Client: The site on this post-transcriptional regulator from Vagococcus is a helical surface where a tryptophan and a leucine sit among lysines and arginines. How does a minibinder cover greasy side chains with so much positive charge around them?

The target is: MREEFNWREKLKLNRKVKQKCKSFHENGYKTVKETDLWGYLLDYRWPRLESLTINEKIKDISVVTFNEFFDYQRIKAQTKAPNLFDWENMEDLL

The starting binder is: SEEEVIRLIDALGSAEARRILYAILREALRLMRLVRDGKVTAKQAEDKLLAFAKKETYDYDPDDAFEVLTELLGYAMDSFEEIANS

The predicted pose of the binder on its target:
Amino acid sequence: MREEFNWREKLKLNRKVKQKCKSFHENGYKTVKETDLWGYLLDYRWPRLESLTINEKIKDISVVTFNEFFDYQRIKAQTKAPNLFDWENMEDLL
Amino acid sequence: SEEEVIRLIDALGSAEARRILYAILREALRLMRLVRDGKVTAKQAEDKLLAFAKKETYDYDPDDAFEVLTELLGYAMDSFEEIANS
């Protein structure tokens, strides 16, 4: 079950995710989708950390490296995880 | 207040930023009418306005325009709740 955010949190987090995705694009990774990055953060990265405040989450997005994200995407592609394919429909929840 | 939001928008140096934020303000006012008429809930209006703002600002990200956007959205969200509870 994914964490719920209020509108101020959604606005701030979405801005940072957009900026990170653009950074990946500028470094040559043009096929990275914001929805994939959200899935990585909500379903893998943040659940494996202790509870973060909104400000800690904002800082955390800034330090995500492409290698970390790509390692997750590679592992996801190699494992049977059908529920992960529903993430594109979750965009309206942010 | 609406007047305060307008003053903040007018103080932005970019004509493009002003046009974008005025479009969002216009949508907020439209949604306030829908809440008043009982056609959408305050929560539905909030979600619709956030989606509209996300679309309008997708390729536009100067820091001072973001601060004004936050004030505009705060005004709108407070107004949706006030109207829904009246």

Consultant: It has to accommodate both chemistries. Every structure and outcome here is predicted rather than measured. Initially, Glu46 and Leu50 in binder helix 3 join Leu73 and Met77 in helix 4 around target Trp7, while binder Asp61 and Asp63 form salt bridges with target Arg15. Each variant is compared with its parent, the best design so far.

Client: How would you classify valine in place of the binder's Tyr58?

Consultant: Affinity-reducing, by prediction. This loop tyrosine has a backbone hydrogen bond with target Lys18, whereas the variant cannot be placed reliably. Valine's branching close to the backbone may suit the loop poorly.

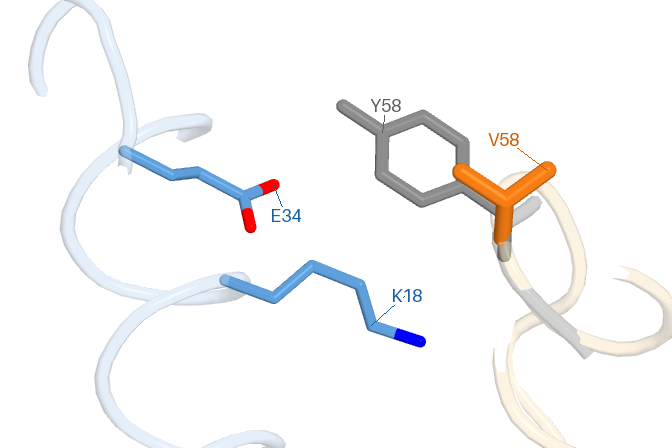
Valine in place of Tyr58, overlaid on the parent's pose near Lys18 and Glu34, with the old side chain gray, the new one orange and target residues blue. Throughout, dashed lines are the polar contacts of just the one model drawn; the text counts only contacts that most of the models share.

Client: Suppose someone puts tyrosine in place of Leu50. Is that an upgrade?

Consultant: No, a predicted downgrade. The leucine rests against target Trp7, and with tyrosine the docking becomes uncertain. A larger ring with a polar tip may not fit there.

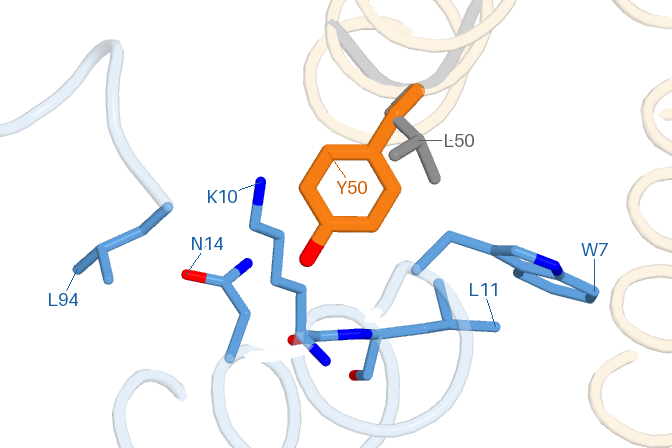
Tyrosine in place of Leu50, overlaid on the parent's pose near target Trp7, Lys10 and Leu11.

Client: With tryptophan in place of Phe66, how does the binder compare with the parent?

Consultant: It is expected to bind worse. Phe66, in helix 4, lies against target Leu11 and Arg15. No dependable arrangement emerges for tryptophan, so perhaps size matters even between aromatic rings.

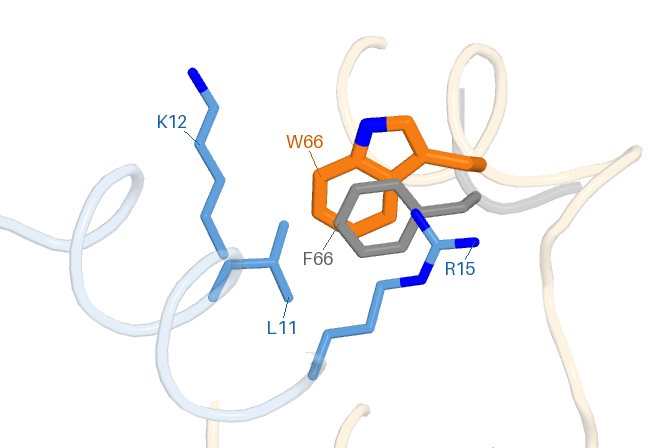
Tryptophan in place of Phe66, overlaid on the parent's pose near target Leu11, Lys12 and Arg15.

Client: How does threonine in place of Asp59 affect the favourability of binding?

Consultant: It goes down in the prediction. The variant's placement is uncertain, yet this loop aspartate has no steady contact with the target, so contacts don't explain the loss.

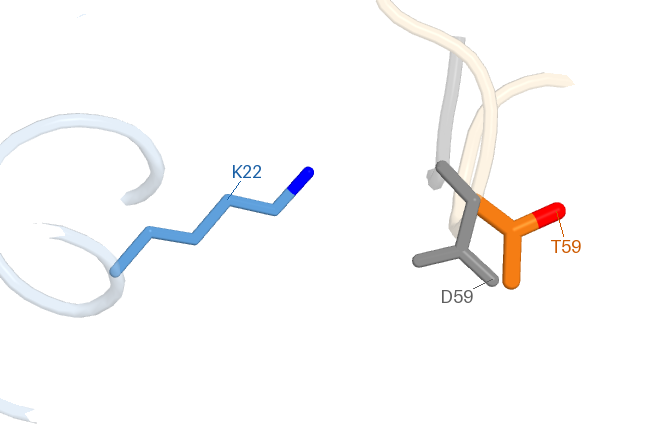
Threonine in place of Asp59, overlaid on the parent's pose near target Lys22.

Client: Does glutamate in place of Thr70 improve or worsen binding?

Consultant: It improves predicted binding. The threonine in helix 4 only grazes target Trp7 and Leu11. Glutamate packs against target Arg8 and Leu11 and forms salt bridges with Arg8 and Lys12, so its reach and negative charge probably suit this basic patch. This variant becomes the parent.

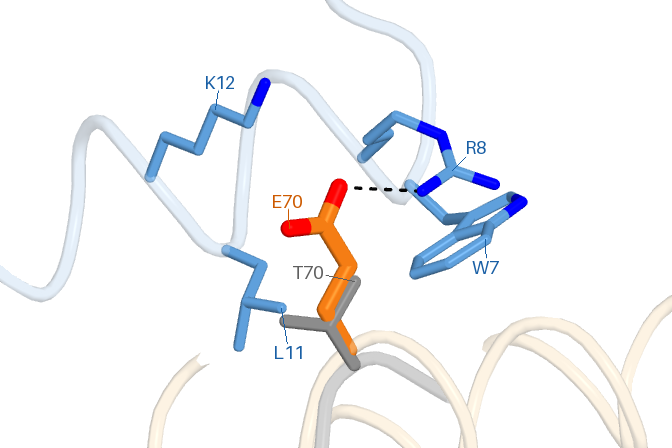
Glutamate in place of Thr70, with target Trp7, Arg8, Leu11 and Lys12.

Client: Would a variant with proline in place of Leu73 bind less well?

Consultant: Yes, far less well, as modelled. Leucine covers target Trp7 and Leu11, while the variant gives no trustworthy complex. Proline lacks the backbone hydrogen a helix needs and probably distorts helix 4.

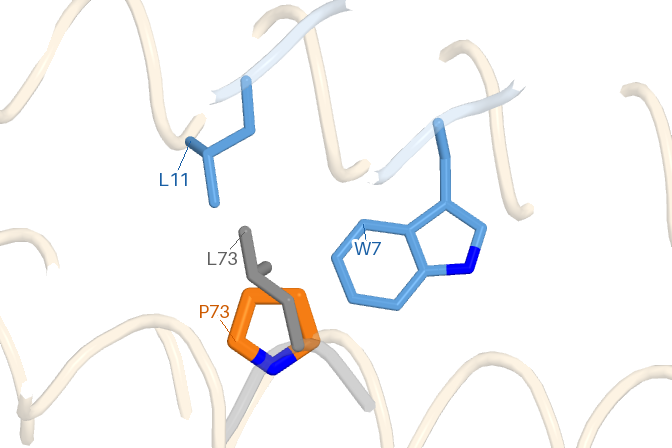
Proline in place of Leu73, overlaid on the parent's pose near target Trp7 and Leu11.

Client: How would you class leucine in place of Glu46?

Consultant: Strongly affinity-reducing, by prediction. Glutamate leans on target Trp7, and with leucine the binding mode is unresolved. Leucine could in principle pack there too, so that contact alone doesn't explain the drop.

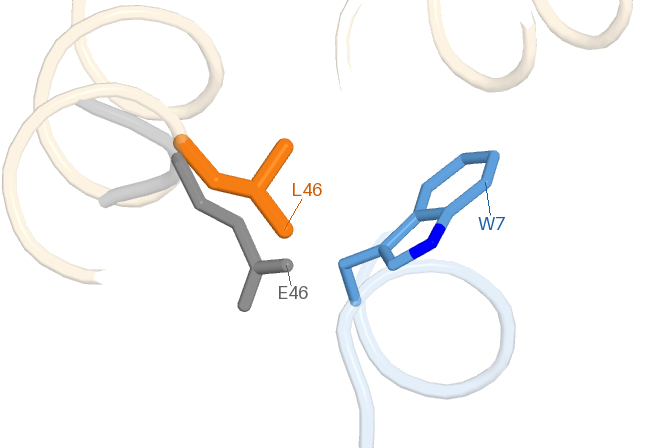
Leucine in place of Glu46, overlaid on the parent's pose near target Trp7.

Client: Suppose we combine arginine in place of Glu46, arginine in place of Leu69 and proline in place of Glu70. An upgrade?

Consultant: No, a large predicted downgrade. In the parent, Glu46 meets target Trp7, Leu69 brushes target Leu11, and Glu70 pairs with target Arg8 and Lys12. The variant has no reliable placement. Charge repulsion and a disturbed helix are plausible causes, but the mutations' effects cannot be separated.

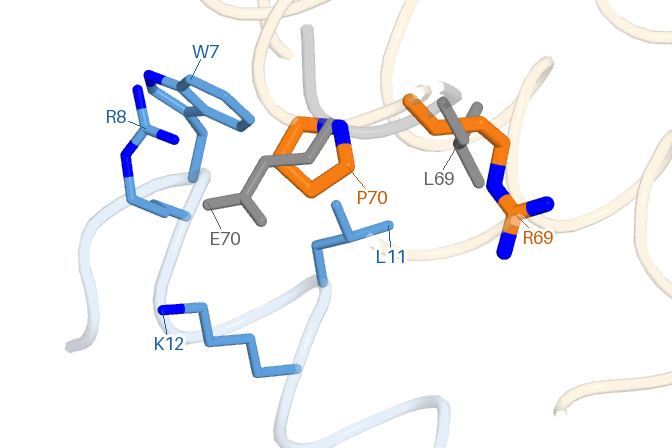
Proline in place of Glu70 and arginine in place of Leu69, overlaid on the parent's pose near target Trp7, Arg8, Leu11 and Lys12.

Client: With leucine in place of Glu46, threonine in place of Asp61 and valine in place of Met77, how does it compare?

Consultant: It is predicted to bind far worse. Glu46 and Met77 flank target Trp7, while the loop's Asp61 pairs with target Arg15 and hydrogen-bonds to Gln19. The new contacts are uncertain. The mutation at 46 is already very damaging alone, so this says little about the others.

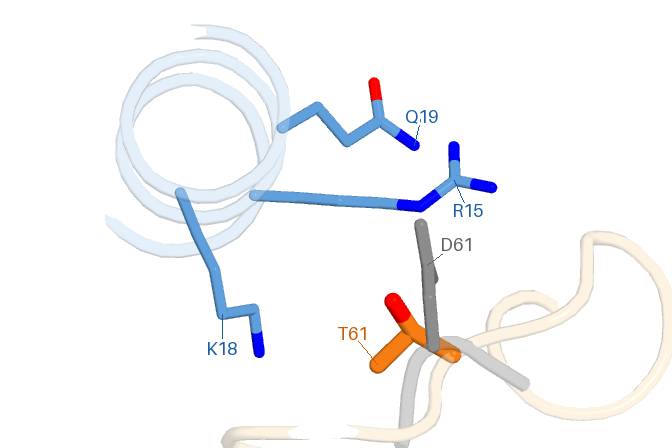
Threonine in place of Asp61, with target Arg15, Lys18 and Gln19.

Client: What does alanine in place of Glu70 do to the favourability of binding?

Consultant: It falls sharply, as computed. Alanine cannot make the salt bridges to target Arg8 and Lys12, and no convincing complex emerges. That supports a role for the glutamate's charge and length.

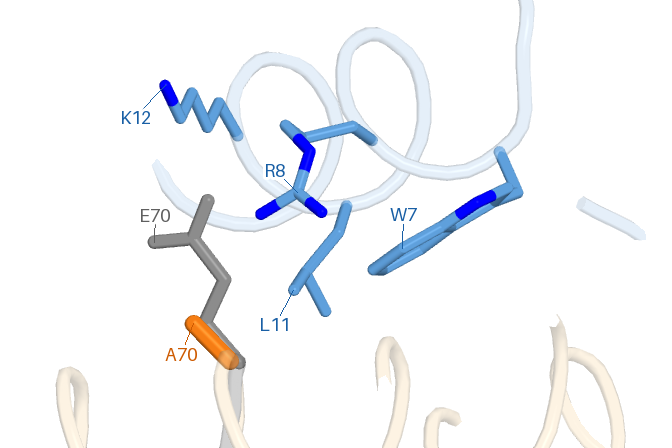
Alanine in place of Glu70, overlaid on the parent's pose near target Arg8, Leu11 and Lys12.

Client: Can you tell me whether isoleucine in place of Leu50 helps or hurts?

Consultant: It greatly worsens predicted binding. Leucine now fits against target Trp7, Lys10 and Leu11, but its isomer leaves the docking in doubt. Together with the tyrosine result, this suggests that exact shape matters here.

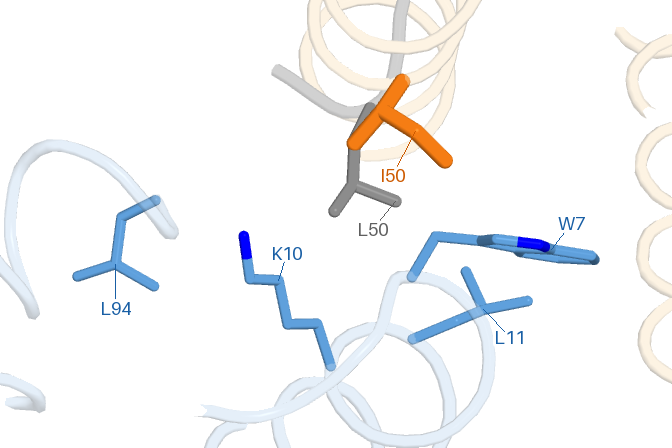
Isoleucine in place of Leu50, with target Trp7, Lys10 and Leu11.

Client: Would it bind less well with leucine in place of Lys54, methionine in place of Leu73 and serine in place of Gly74?

Consultant: No, it is expected to bind better. In this parent, Lys54 of helix 3 only skims the target, whereas leucine packs against target Asn14. Met73 keeps the contact with target Trp7 but gives up Leu11, and Ser74 settles against Trp7, which glycine hardly reaches. Binder Leu69 gains packing against target Leu11, while Glu70 loses its packing against target Arg8 and Leu11. The fit may be snugger overall, though no single mutation can take credit. All three carry forward.

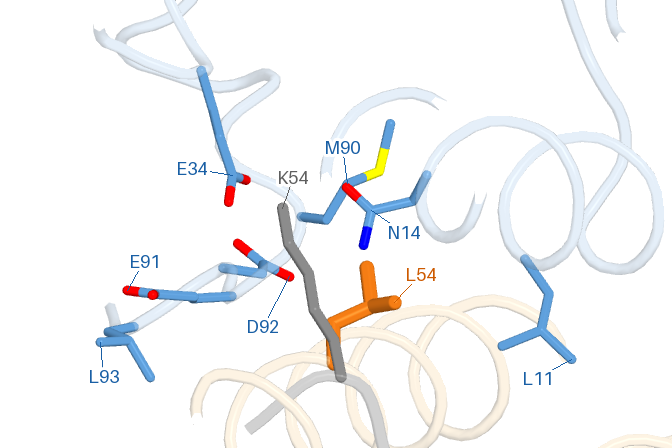
Leucine in place of Lys54, with target residues including Leu11, Asn14 and Glu91.

Client: How would you classify aspartate in place of Tyr58?

Consultant: Neutral, by prediction. Here tyrosine only brushes target Lys18 and Glu34. Aspartate gains a backbone hydrogen bond and a salt bridge with Lys18, but approaches the negative Glu34. Attraction and repulsion may cancel, and the parent stays.

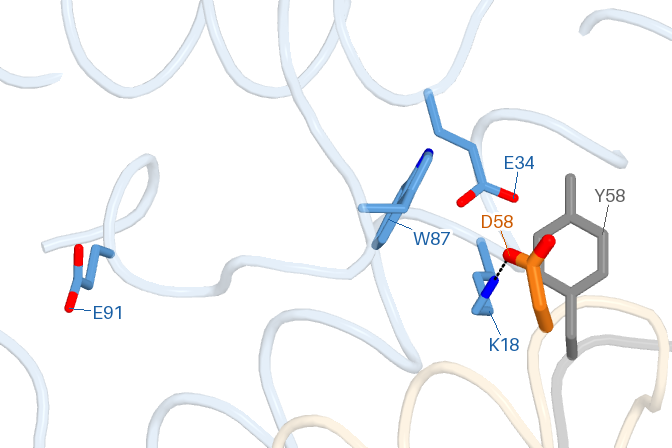
Aspartate in place of Tyr58, with target residues including Lys18 and Glu34.

Client: Suppose someone puts serine in place of Pro62. Is that an upgrade?

Consultant: Yes, a predicted upgrade. This loop proline makes no steady contact, and serine just grazes target Arg15. However, binder Asp61 now packs against Arg15, while Glu70 loses its salt bridge to target Arg8. Removing proline may let the loop settle better. This is the new parent.

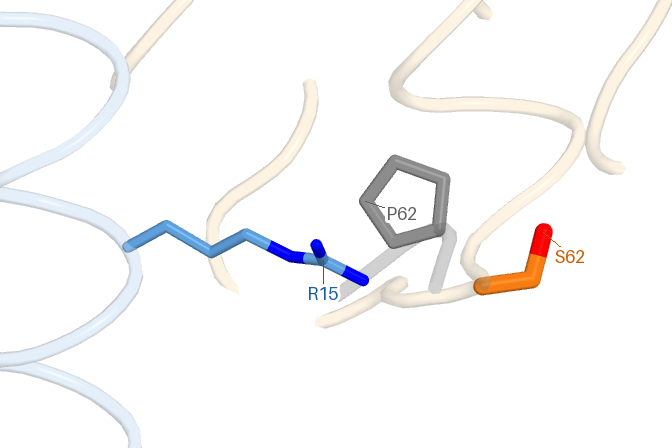
Serine in place of Pro62, with target Arg15.

Client: With arginine in place of Leu54, tyrosine in place of Leu69 and alanine in place of Glu70, how does it compare?

Consultant: Its modelled binding is far worse. Arg54 gives up the packing against target Asn14 and merely skims Glu91 and Leu94. Tyr69 still meets target Leu11, but Ala70 loses the salt bridge to target Lys12. That alanine is a likely contributor, given its effect alone in an earlier parent.

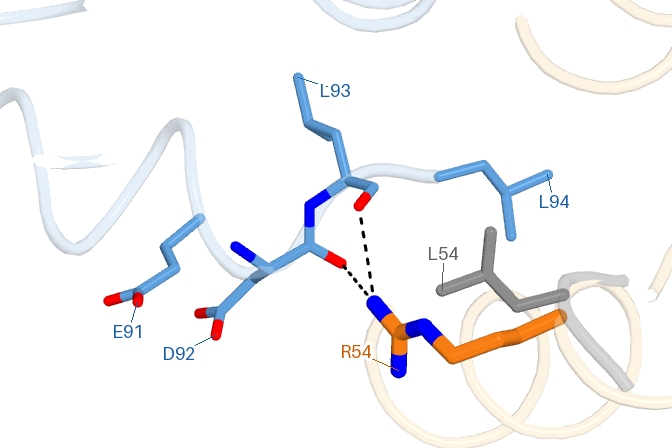
Arginine in place of Leu54, with the parent overlaid on the new pose near target Glu91 and Leu94.

Client: In the current parent, how does aspartate in place of Tyr58 affect favourability?

Consultant: It is essentially unaffected in the prediction. Tyrosine now packs against target Lys18 and Glu34 and hydrogen-bonds to the latter. Aspartate keeps the Lys18 packing and adds a salt bridge there, but again faces Glu34's like charge. Gains and losses elsewhere appear to balance too, and tyrosine stays.

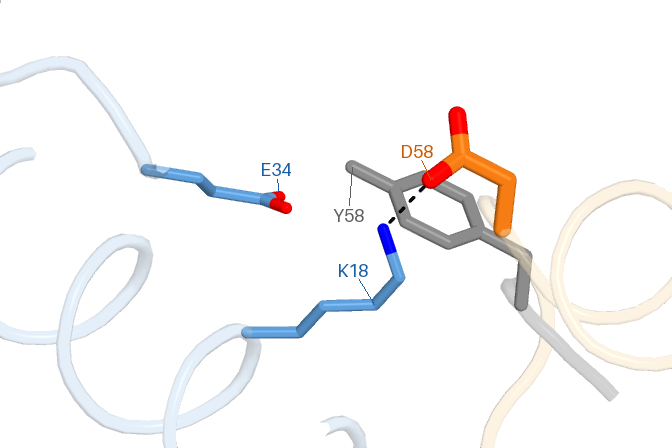
Aspartate in place of Tyr58, with target Lys18 and Glu34.

Client: Does binding improve or worsen with isoleucine in place of Leu50, lysine in place of Tyr58 and histidine in place of Leu69?

Consultant: It is predicted to worsen greatly. Ile50 keeps target Trp7 but loses Lys10 and Leu11, and Lys58 holds none of tyrosine's contacts, although His69 still meets target Leu11. Isoleucine's earlier result makes it a suspect, without clearing the others.

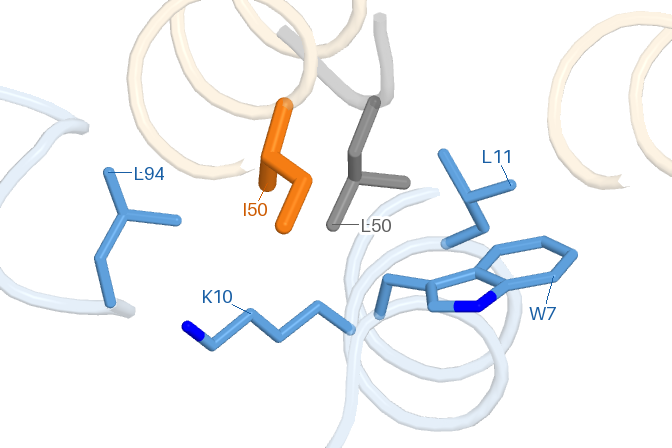
Isoleucine in place of Leu50, with target Trp7, Lys10, Leu11 and Leu94.

Client: Which design is best overall?

Consultant: The one carrying Leu54, Ser62, Glu70, Met73 and Ser74. It has a confidently modelled interface and is predicted to bind far better than the start.

Its sequence is: SEEEVIRLIDALGSAEARRILYAILREALRLMRLVRDGKVTAKQAEDKLLAFALKETYDYDSDDAFEVLEELMSYAMDSFEEIANS

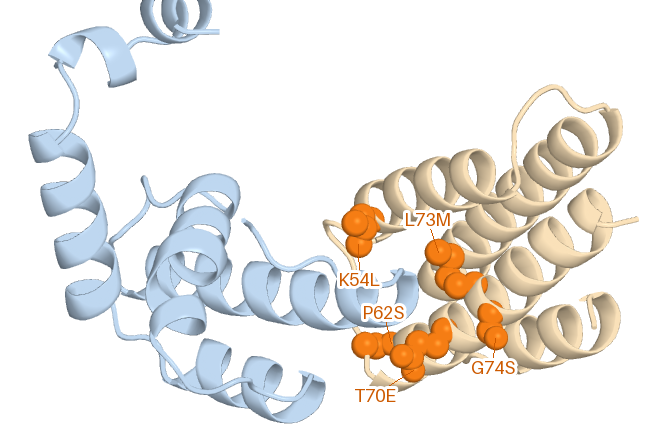
The final complex, with the target pale blue, the binder pale orange and side chains that differ from the start as orange spheres.

Client: So what does this target want from a binder?

Consultant: The predictions favour close packing edged with acidic residues. Binder Glu46, Leu50, Met73, Ser74 and Met77 surround target Trp7. Binder Leu50, Phe66 and Leu69 cover target Leu11, and Leu54 meets target Asn14. For charge, they favour the binder's Glu70 facing target Lys12, and its Asp61 and Asp63 facing target Arg15. In the binder's loop, serine is preferred to proline at 62, and tyrosine or aspartate serves at 58.

They disfavour proline in helix 4, tyrosine or isoleucine at 50, tryptophan at 66 and valine at 58. They also disfavour trading the binder's acids for leucine at 46, threonine at 59 or alanine at 70.